# Fitting a helical minibinder to an MPN domain-containing protein

A binder at this site had to cover exposed hydrophobic side chains while accommodating charges of both signs around them. The target, an MPN domain-containing protein from Lysobacter gilvus, presented aromatic residues on its strands, with arginines and carboxylates nearby. Two helices of an 85-residue minibinder lay across this surface.

Target sequence: MRSAPTIEVCWMPRGIQQDLEELARDWEPLEVGGVLAGYWNGQAAIVTDFVGPGNDAQHHRYTFVPDDEYHVDEIARLYRESNGATTYLGDWHTHPSGTARLSPLDKRTLRRIANAPEARCPDPLMVLFAGSGHRWGTQVFTLGATRSLLPRSIVPVELRIF

Starting binder: DDDDDDDDEAFLRFKKRAERFLKFMKKSLKQNKFSSEEIQAAKSVAEFWYPIIQQIAQSASPDRKDQAQTLLQKFEKLISYLESQ

Modelled complex:
Amino acid sequence: MRSAPTIEVCWMPRGIQQDLEELARDWEPLEVGGVLAGYWNGQAAIVTDFVGPGNDAQHHRYTFVPDDEYHVDEIARLYRESNGATTYLGDWHTHPSGTARLSPLDKRTLRRIANAPEARCPDPLMVLFAGSGHRWGTQVFTLGATRSLLPRSIVPVELRIF
Amino acid sequence: DDDDDDDDEAFLRFKKRAERFLKFMKKSLKQNKFSSEEIQAAKSVAEFWYPIIQQIAQSASPDRKDQAQTLLQKFEKLISYLESQ
Repeated sequence: MRSAPTIEVCWMPRGIQQDLEELARDWEPLEVGGVLAGYWNGQAAIVTDFVGPGNDAQHHRYTFVPDDEYHVDEIARLYRESNGATTYLGDWHTHPSGTARLSPLDKRTLRRIANAPEARCPDPLMVLFAGSGHRWGTQVFTLGATRSLLPRSIVPVELRIF
Repeated sequence: DDDDDDDDEAFLRFKKRAERFLKFMKKSLKQNKFSSEEIQAAKSVAEFWYPIIQQIAQSASPDRKDQAQTLLQKFEKLISYLESQ
């Protein structure tokens, strides 16, 4: 069995962090989410773009149901527009007035993405924004090294803003 | 006719993202002392945008080509600055 390298760091431009926090504020007290795109470099994920919610997304106080078709289409557009340089990195969403802890549903989603038929992202990120107003904490998670006969652990990723 | 509009929309969406990166990078570099790792991350992102802007500009209208050239010059200045750090 071949082990994949564990993603250890996520680099996010400050402008993207601010834009995502603004989306979080716009939807308070409901959750909002979307996808992140960029590129991989060794054990780093470098965020260059984000996609917000689609018109068919469902926003609830304690859950966010993505508009999957919108996100698939937008990721394909970013990939095409960048001549293949921009690729899917993971999902983001918010926990208004909550904690930056993965729910059981979040954990299932992360594992489902890693195992998706178009498994071009075996180490997807899950990025959580928890807080309210202008006070948001951000936590990043991914799947750890592949293990024989056991589910992959969910592990933190160091977030670096620049 | 509609094809030209689609290309312009793609360029404008991309330009907005690239310009926002430049705006916040300029502010961040003025306000913070970047570590060598942060300098390399910033340079990596700038070098990620540059060839994409060149490629998108090849199919763009003359006005968009001028805007793309201006944007490329801003990225060149940023890259040069980061390399000097």

All structures and binding outcomes here were computed from models of the complex, not measured. Every replacement was made in the binder, and each variant was built on and compared with the best design so far.

## The acidic patch, the loop and the aromatic strands

The first variant changed arginine 17 to tyrosine and alanine 41 to leucine. Arg17 had formed a salt bridge with target Asp49, and Ala41 had rested on target Trp11 and Phe162. The calculation strongly disfavored the pair. No reliable pose emerged, so losing the salt bridge was a plausible but unproven cause.

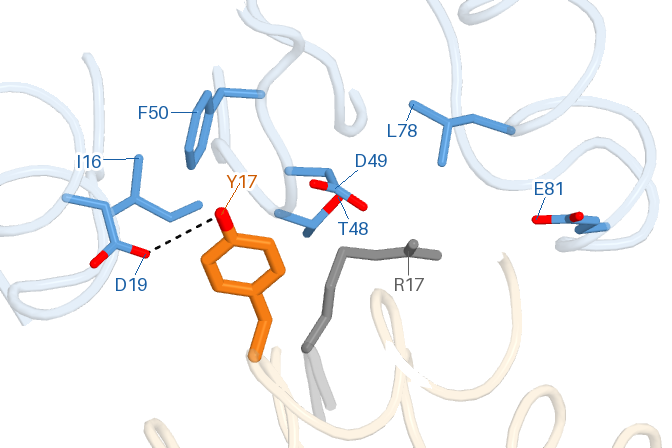
Arginine 17 to tyrosine near target Asp49, Leu78 and Glu81, with the old side chain gray, the new one orange and target residues blue. Throughout, dashed lines are the polar contacts of just the one model drawn; a bond that most other predictions lack is treated as absent in the text.

Next came glutamine 31 to glutamate and asparagine 32 to tyrosine. Gln31 had made no lasting contact, while Asn32, in the loop, had grazed target Arg14. Computed binding went up, and this became the best design so far. Glu31 stayed clear of the target, but Tyr32 packed against Arg14. Aromatic rings pair well with guanidinium groups, making the tyrosine the likelier contributor.

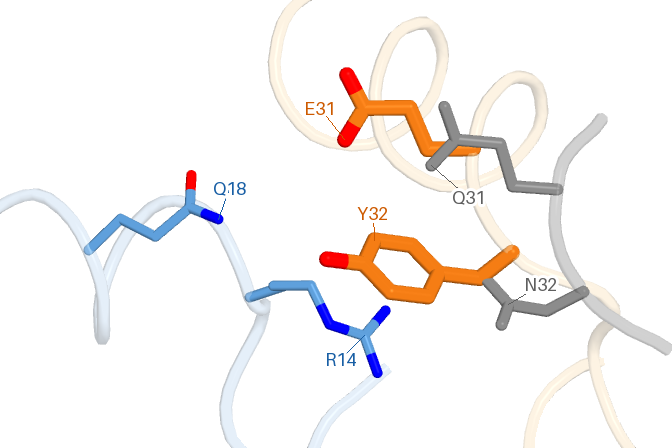
Asparagine 32 to tyrosine and glutamine 31 to glutamate, with target Arg14 and Gln18.

Glutamate 37 to lysine was combined with alanine 41 to isoleucine. Both old residues had touched target Trp11, with Glu37 also bridging to target Arg160 and Ala41 meeting target Phe162. The prediction was essentially unchanged, and neither was kept. Lys37 lost the salt bridge but stayed on Trp11, and Ile41 retained both aromatic partners. Either both changes mattered little or they offset each other.

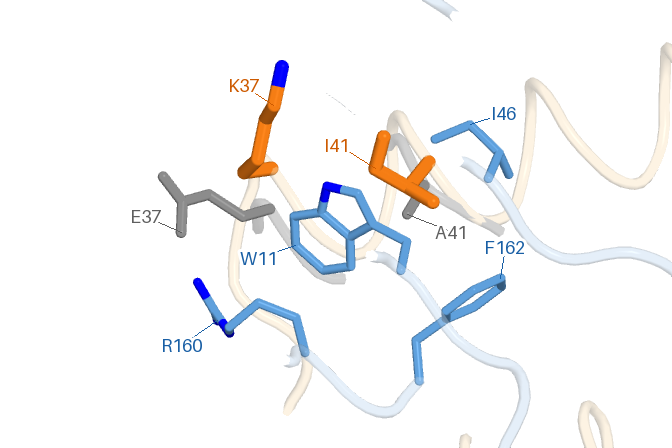
Alanine 41 to isoleucine and glutamate 37 to lysine, with target Trp11, Ile46, Arg160 and Phe162.

Another variant took arginine 17 to lysine and alanine 41 to methionine. Arg17 by now touched target Leu78 and Thr86 as well as Asp49, while Ala41 still lay on the two aromatics. This pair came out ahead in the prediction and was carried forward. Lys17 kept only Asp49, salt bridge included, and Met41 added target Ile46, although binder Ser44 lost its hydrogen bonds to target Tyr39. The flexible methionine probably filled hydrophobic space, but neither replacement was tested alone.

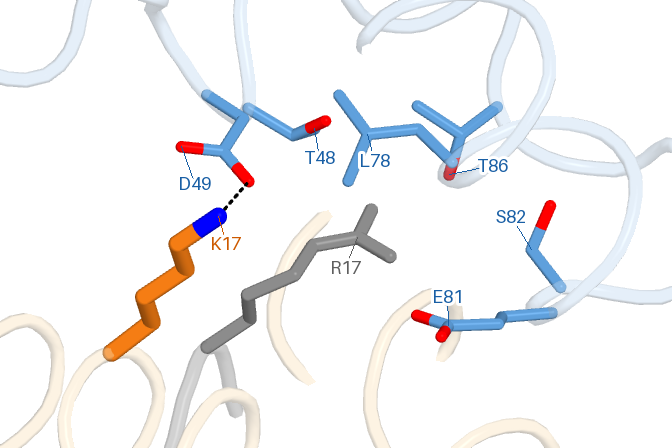
Arginine 17 to lysine, with target Asp49, Leu78 and Thr86.

## The Arg14 and Asp19 edge and the Tyr39 surface

Tyrosine 32 to aspartate was paired with phenylalanine 48 to valine. Tyr32 had lain against target Arg14, and Phe48 had spanned target Tyr39, Thr48, Ala85 and Thr86. Computed binding fell sharply. Asp32 found no stable partner despite its complementary charge, and Val48 reached only Tyr39. Two rings had gone at once, leaving it unclear which mattered.

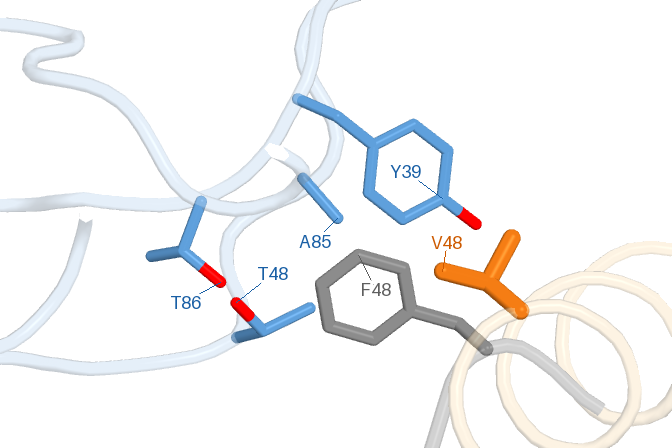
Phenylalanine 48 to valine, with target Tyr39, Thr48, Ala85 and Thr86.

Arginine 20 to threonine altered the residue that bridged to target Asp19. This was expected to reduce affinity. Thr20 made no persistent contact, presumably being too short, and lacking the charge, to engage the carboxylate.

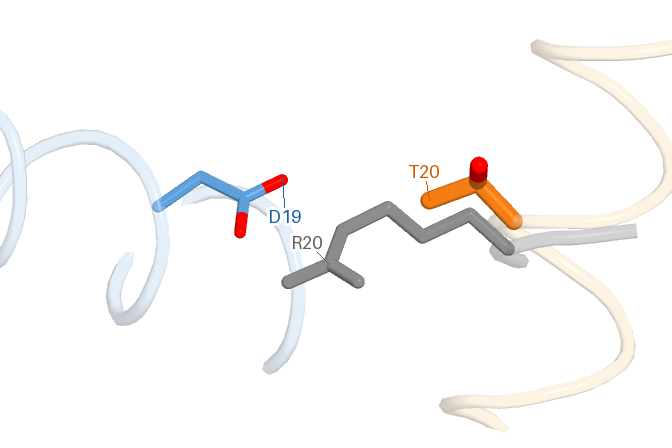
Arginine 20 to threonine, with target Asp19.

Serine 28 to tryptophan replaced a residue that had only brushed target Arg14. The variant came out far behind in the prediction. Trp28 did pack against Arg14, so the contacts alone did not explain the loss; the indole may have been too bulky for this spot.

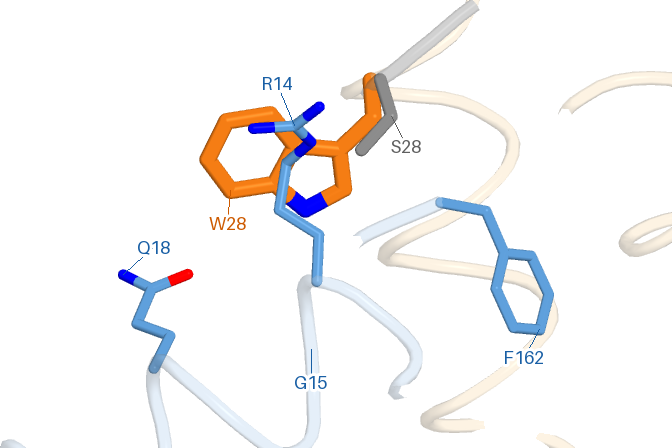
Serine 28 to tryptophan, with target Arg14, Gly15, Gln18 and Phe162.

Phenylalanine 48 to valine was then tried alone, again removing the ring that covered target Tyr39 and its neighbors. Computed binding held about level, and Phe48 stayed. Val48 touched only Tyr39, while binder Ser44 regained a hydrogen bond to that residue. This tolerance suggested that the earlier double variant had suffered mainly from exchanging Tyr32 for aspartate.

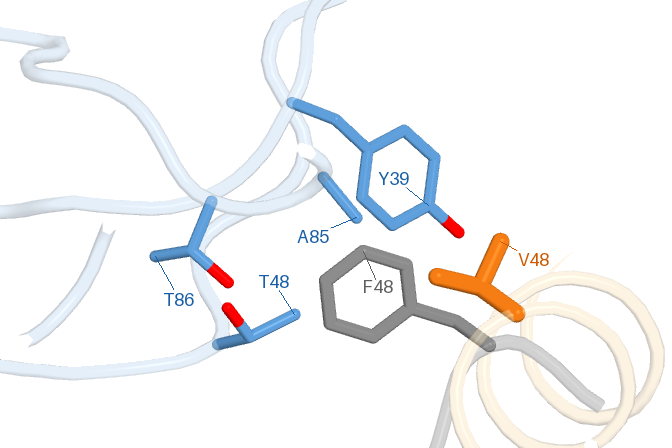
Phenylalanine 48 to valine as a single replacement, with target Tyr39, Thr48, Ala85 and Thr86.

## Around Glu81, Gly15 and Phe162

Arginine 13 to glutamine came with phenylalanine 48 to methionine. Arg13 had bridged to target Glu81 while lying against the like-charged target Arg77, and Phe48 had covered the Tyr39 surface. The calculation disfavored this variant. Gln13 hydrogen-bonded to Arg77 but gave up the salt bridge, and Met48 kept all the ring's partners except Thr86. Since even valine had been tolerated at 48, the lost bridge seemed the likelier cause.

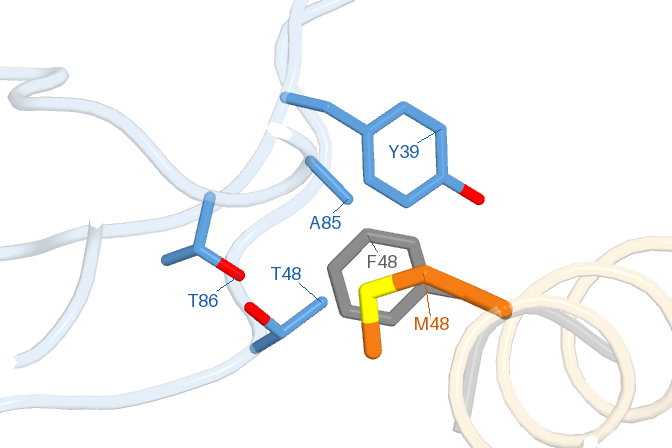
Phenylalanine 48 to methionine, with target Tyr39, Thr48, Ala85 and Thr86.

The next variant changed phenylalanine 24 to leucine and glutamate 37 to arginine. Phe24 had sat over target Gly15, and Glu37 had paired with target Arg160. Together they were expected to hurt binding. Leu24 still met Gly15, while Arg37 touched target Trp11 and put positive charge near Arg160. Repulsion was possible, but lysine at 37 had been tolerated in another pairing, so losing the flat ring over glycine could also have been responsible.

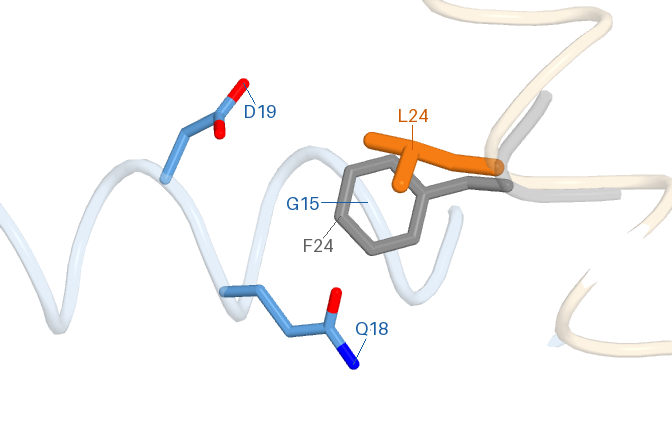
Phenylalanine 24 to leucine, with target Gly15, Gln18 and Asp19.

Arginine 13 to tryptophan and glutamate 38 to tryptophan followed. Arg13 had contacted target Arg77 and Glu81, and Glu38 had leaned on target Trp11 and Phe162. Computed binding dropped steeply. The model gave no dependable placement of the binder, so crowding and the missing salt bridge remained only candidate explanations.

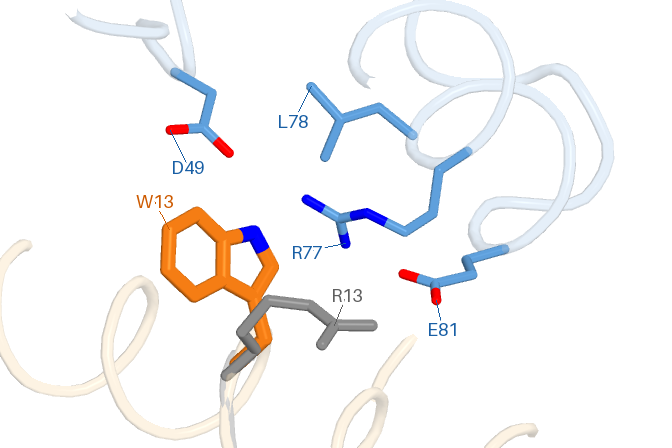
Arginine 13 to tryptophan, with the variant laid onto the earlier design's pose beside target Asp49, Arg77, Leu78 and Glu81.

Methionine 25 to glutamate changed another neighbor of target Phe162. The calculation was indifferent, and methionine was retained. Glu25 still packed on the ring, perhaps through its methylene groups, suggesting that this contact did not need a fully hydrophobic residue.

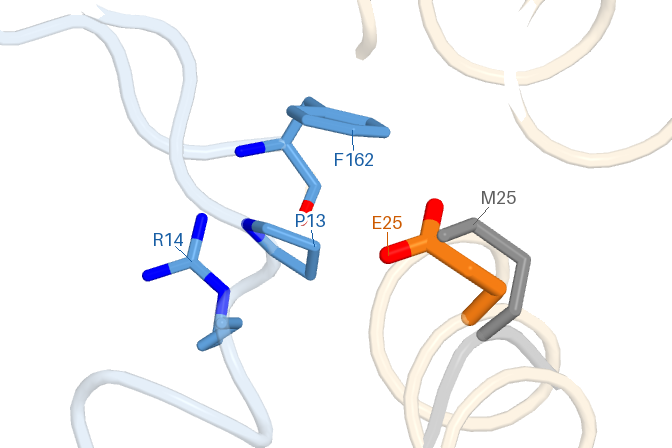
Methionine 25 to glutamate, with target Pro13, Arg14 and Phe162.

Isoleucine 56 to leucine involved a residue in only glancing contact with target Glu81. It was expected to enhance affinity and was adopted. Leu56 remained just as peripheral, but elsewhere binder Phe14 gained contact with target Leu78, binder Trp49 met target Thr48, and binder Ser44 hydrogen-bonded to target Tyr39. The effect was probably indirect, with leucine letting the helices settle differently.

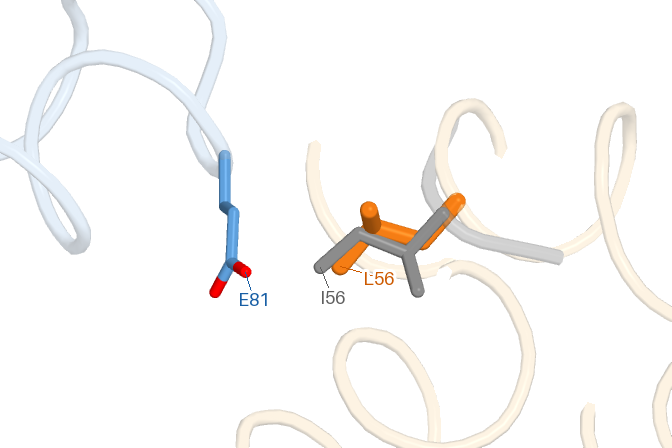
Isoleucine 56 to leucine, with target Glu81.

Alanine 10 to glutamate replaced a methyl group that had packed against target Glu81. Computed binding went down. Glu10 brought two carboxylates together, and binder Phe14 lost target Leu78 and Ser82. Repulsion had likely unsettled this region, despite a new bridge from binder Lys17 to Glu81.

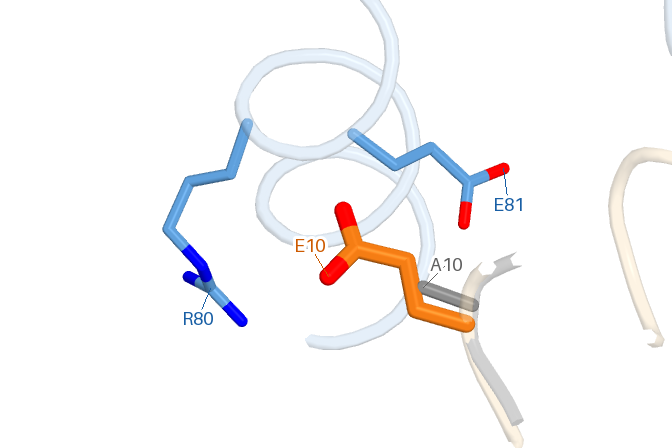
Alanine 10 to glutamate, with target Arg80 and Glu81.

Methionine 25 to glutamine was joined by serine 28 to phenylalanine. Met25 had touched target Phe162, and Ser28 now hydrogen-bonded to target Arg14. The pair came out behind in the prediction. Gln25 kept its contact, whereas Phe28 exchanged the hydrogen bond for packing. With glutamate tolerated at 25 and tryptophan disfavored at 28, suspicion fell on the new ring.

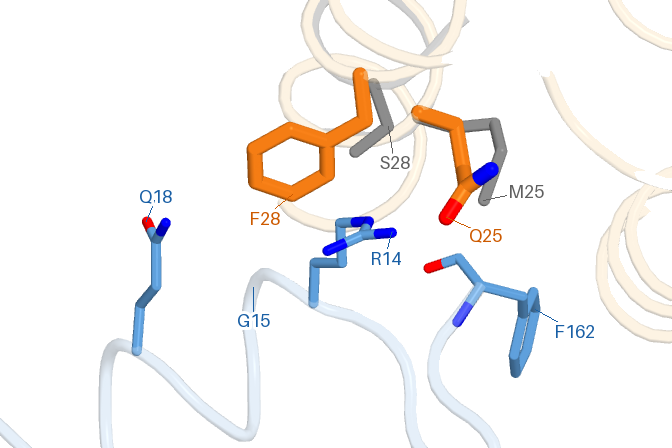
Serine 28 to phenylalanine and methionine 25 to glutamine, with target Arg14, Gly15, Gln18 and Phe162.

## The interface as a whole

The best design overall was the Leu56 variant, which also carried Lys17, Glu31, Tyr32 and Met41. It had a confidently modelled interface and came out far ahead of the starting binder in the prediction.

Final binder: DDDDDDDDEAFLRFKKKAERFLKFMKKSLKEYKFSSEEIQMAKSVAEFWYPIIQQLAQSASPDRKDQAQTLLQKFEKLISYLESQ

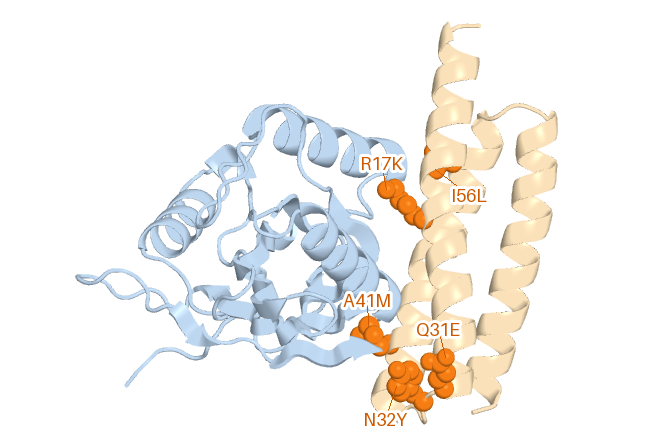
The final complex, with the target pale blue, the binder pale orange and side chains that differ from the start as orange spheres.

The predictions favored positive side chains at binder positions 13, 17 and 20, facing target Glu81, Asp49 and Asp19, though only position 20 was tested alone. They favored tyrosine at 32 against target Arg14, methionine at 41 over target Trp11, Ile46 and Phe162, and leucine at 56 on the margin. Binder Phe24 and Glu37 seemed worth retaining, on weaker evidence, while 25 tolerated glutamate and 48 tolerated valine.

The calculation argued against an acid at binder position 10, aspartate at 32 and the paired tryptophans at 13 and 38. It also preferred serine to a large ring at 28: aromatic packing on target Arg14 appeared useful from the loop, but costly from the helix.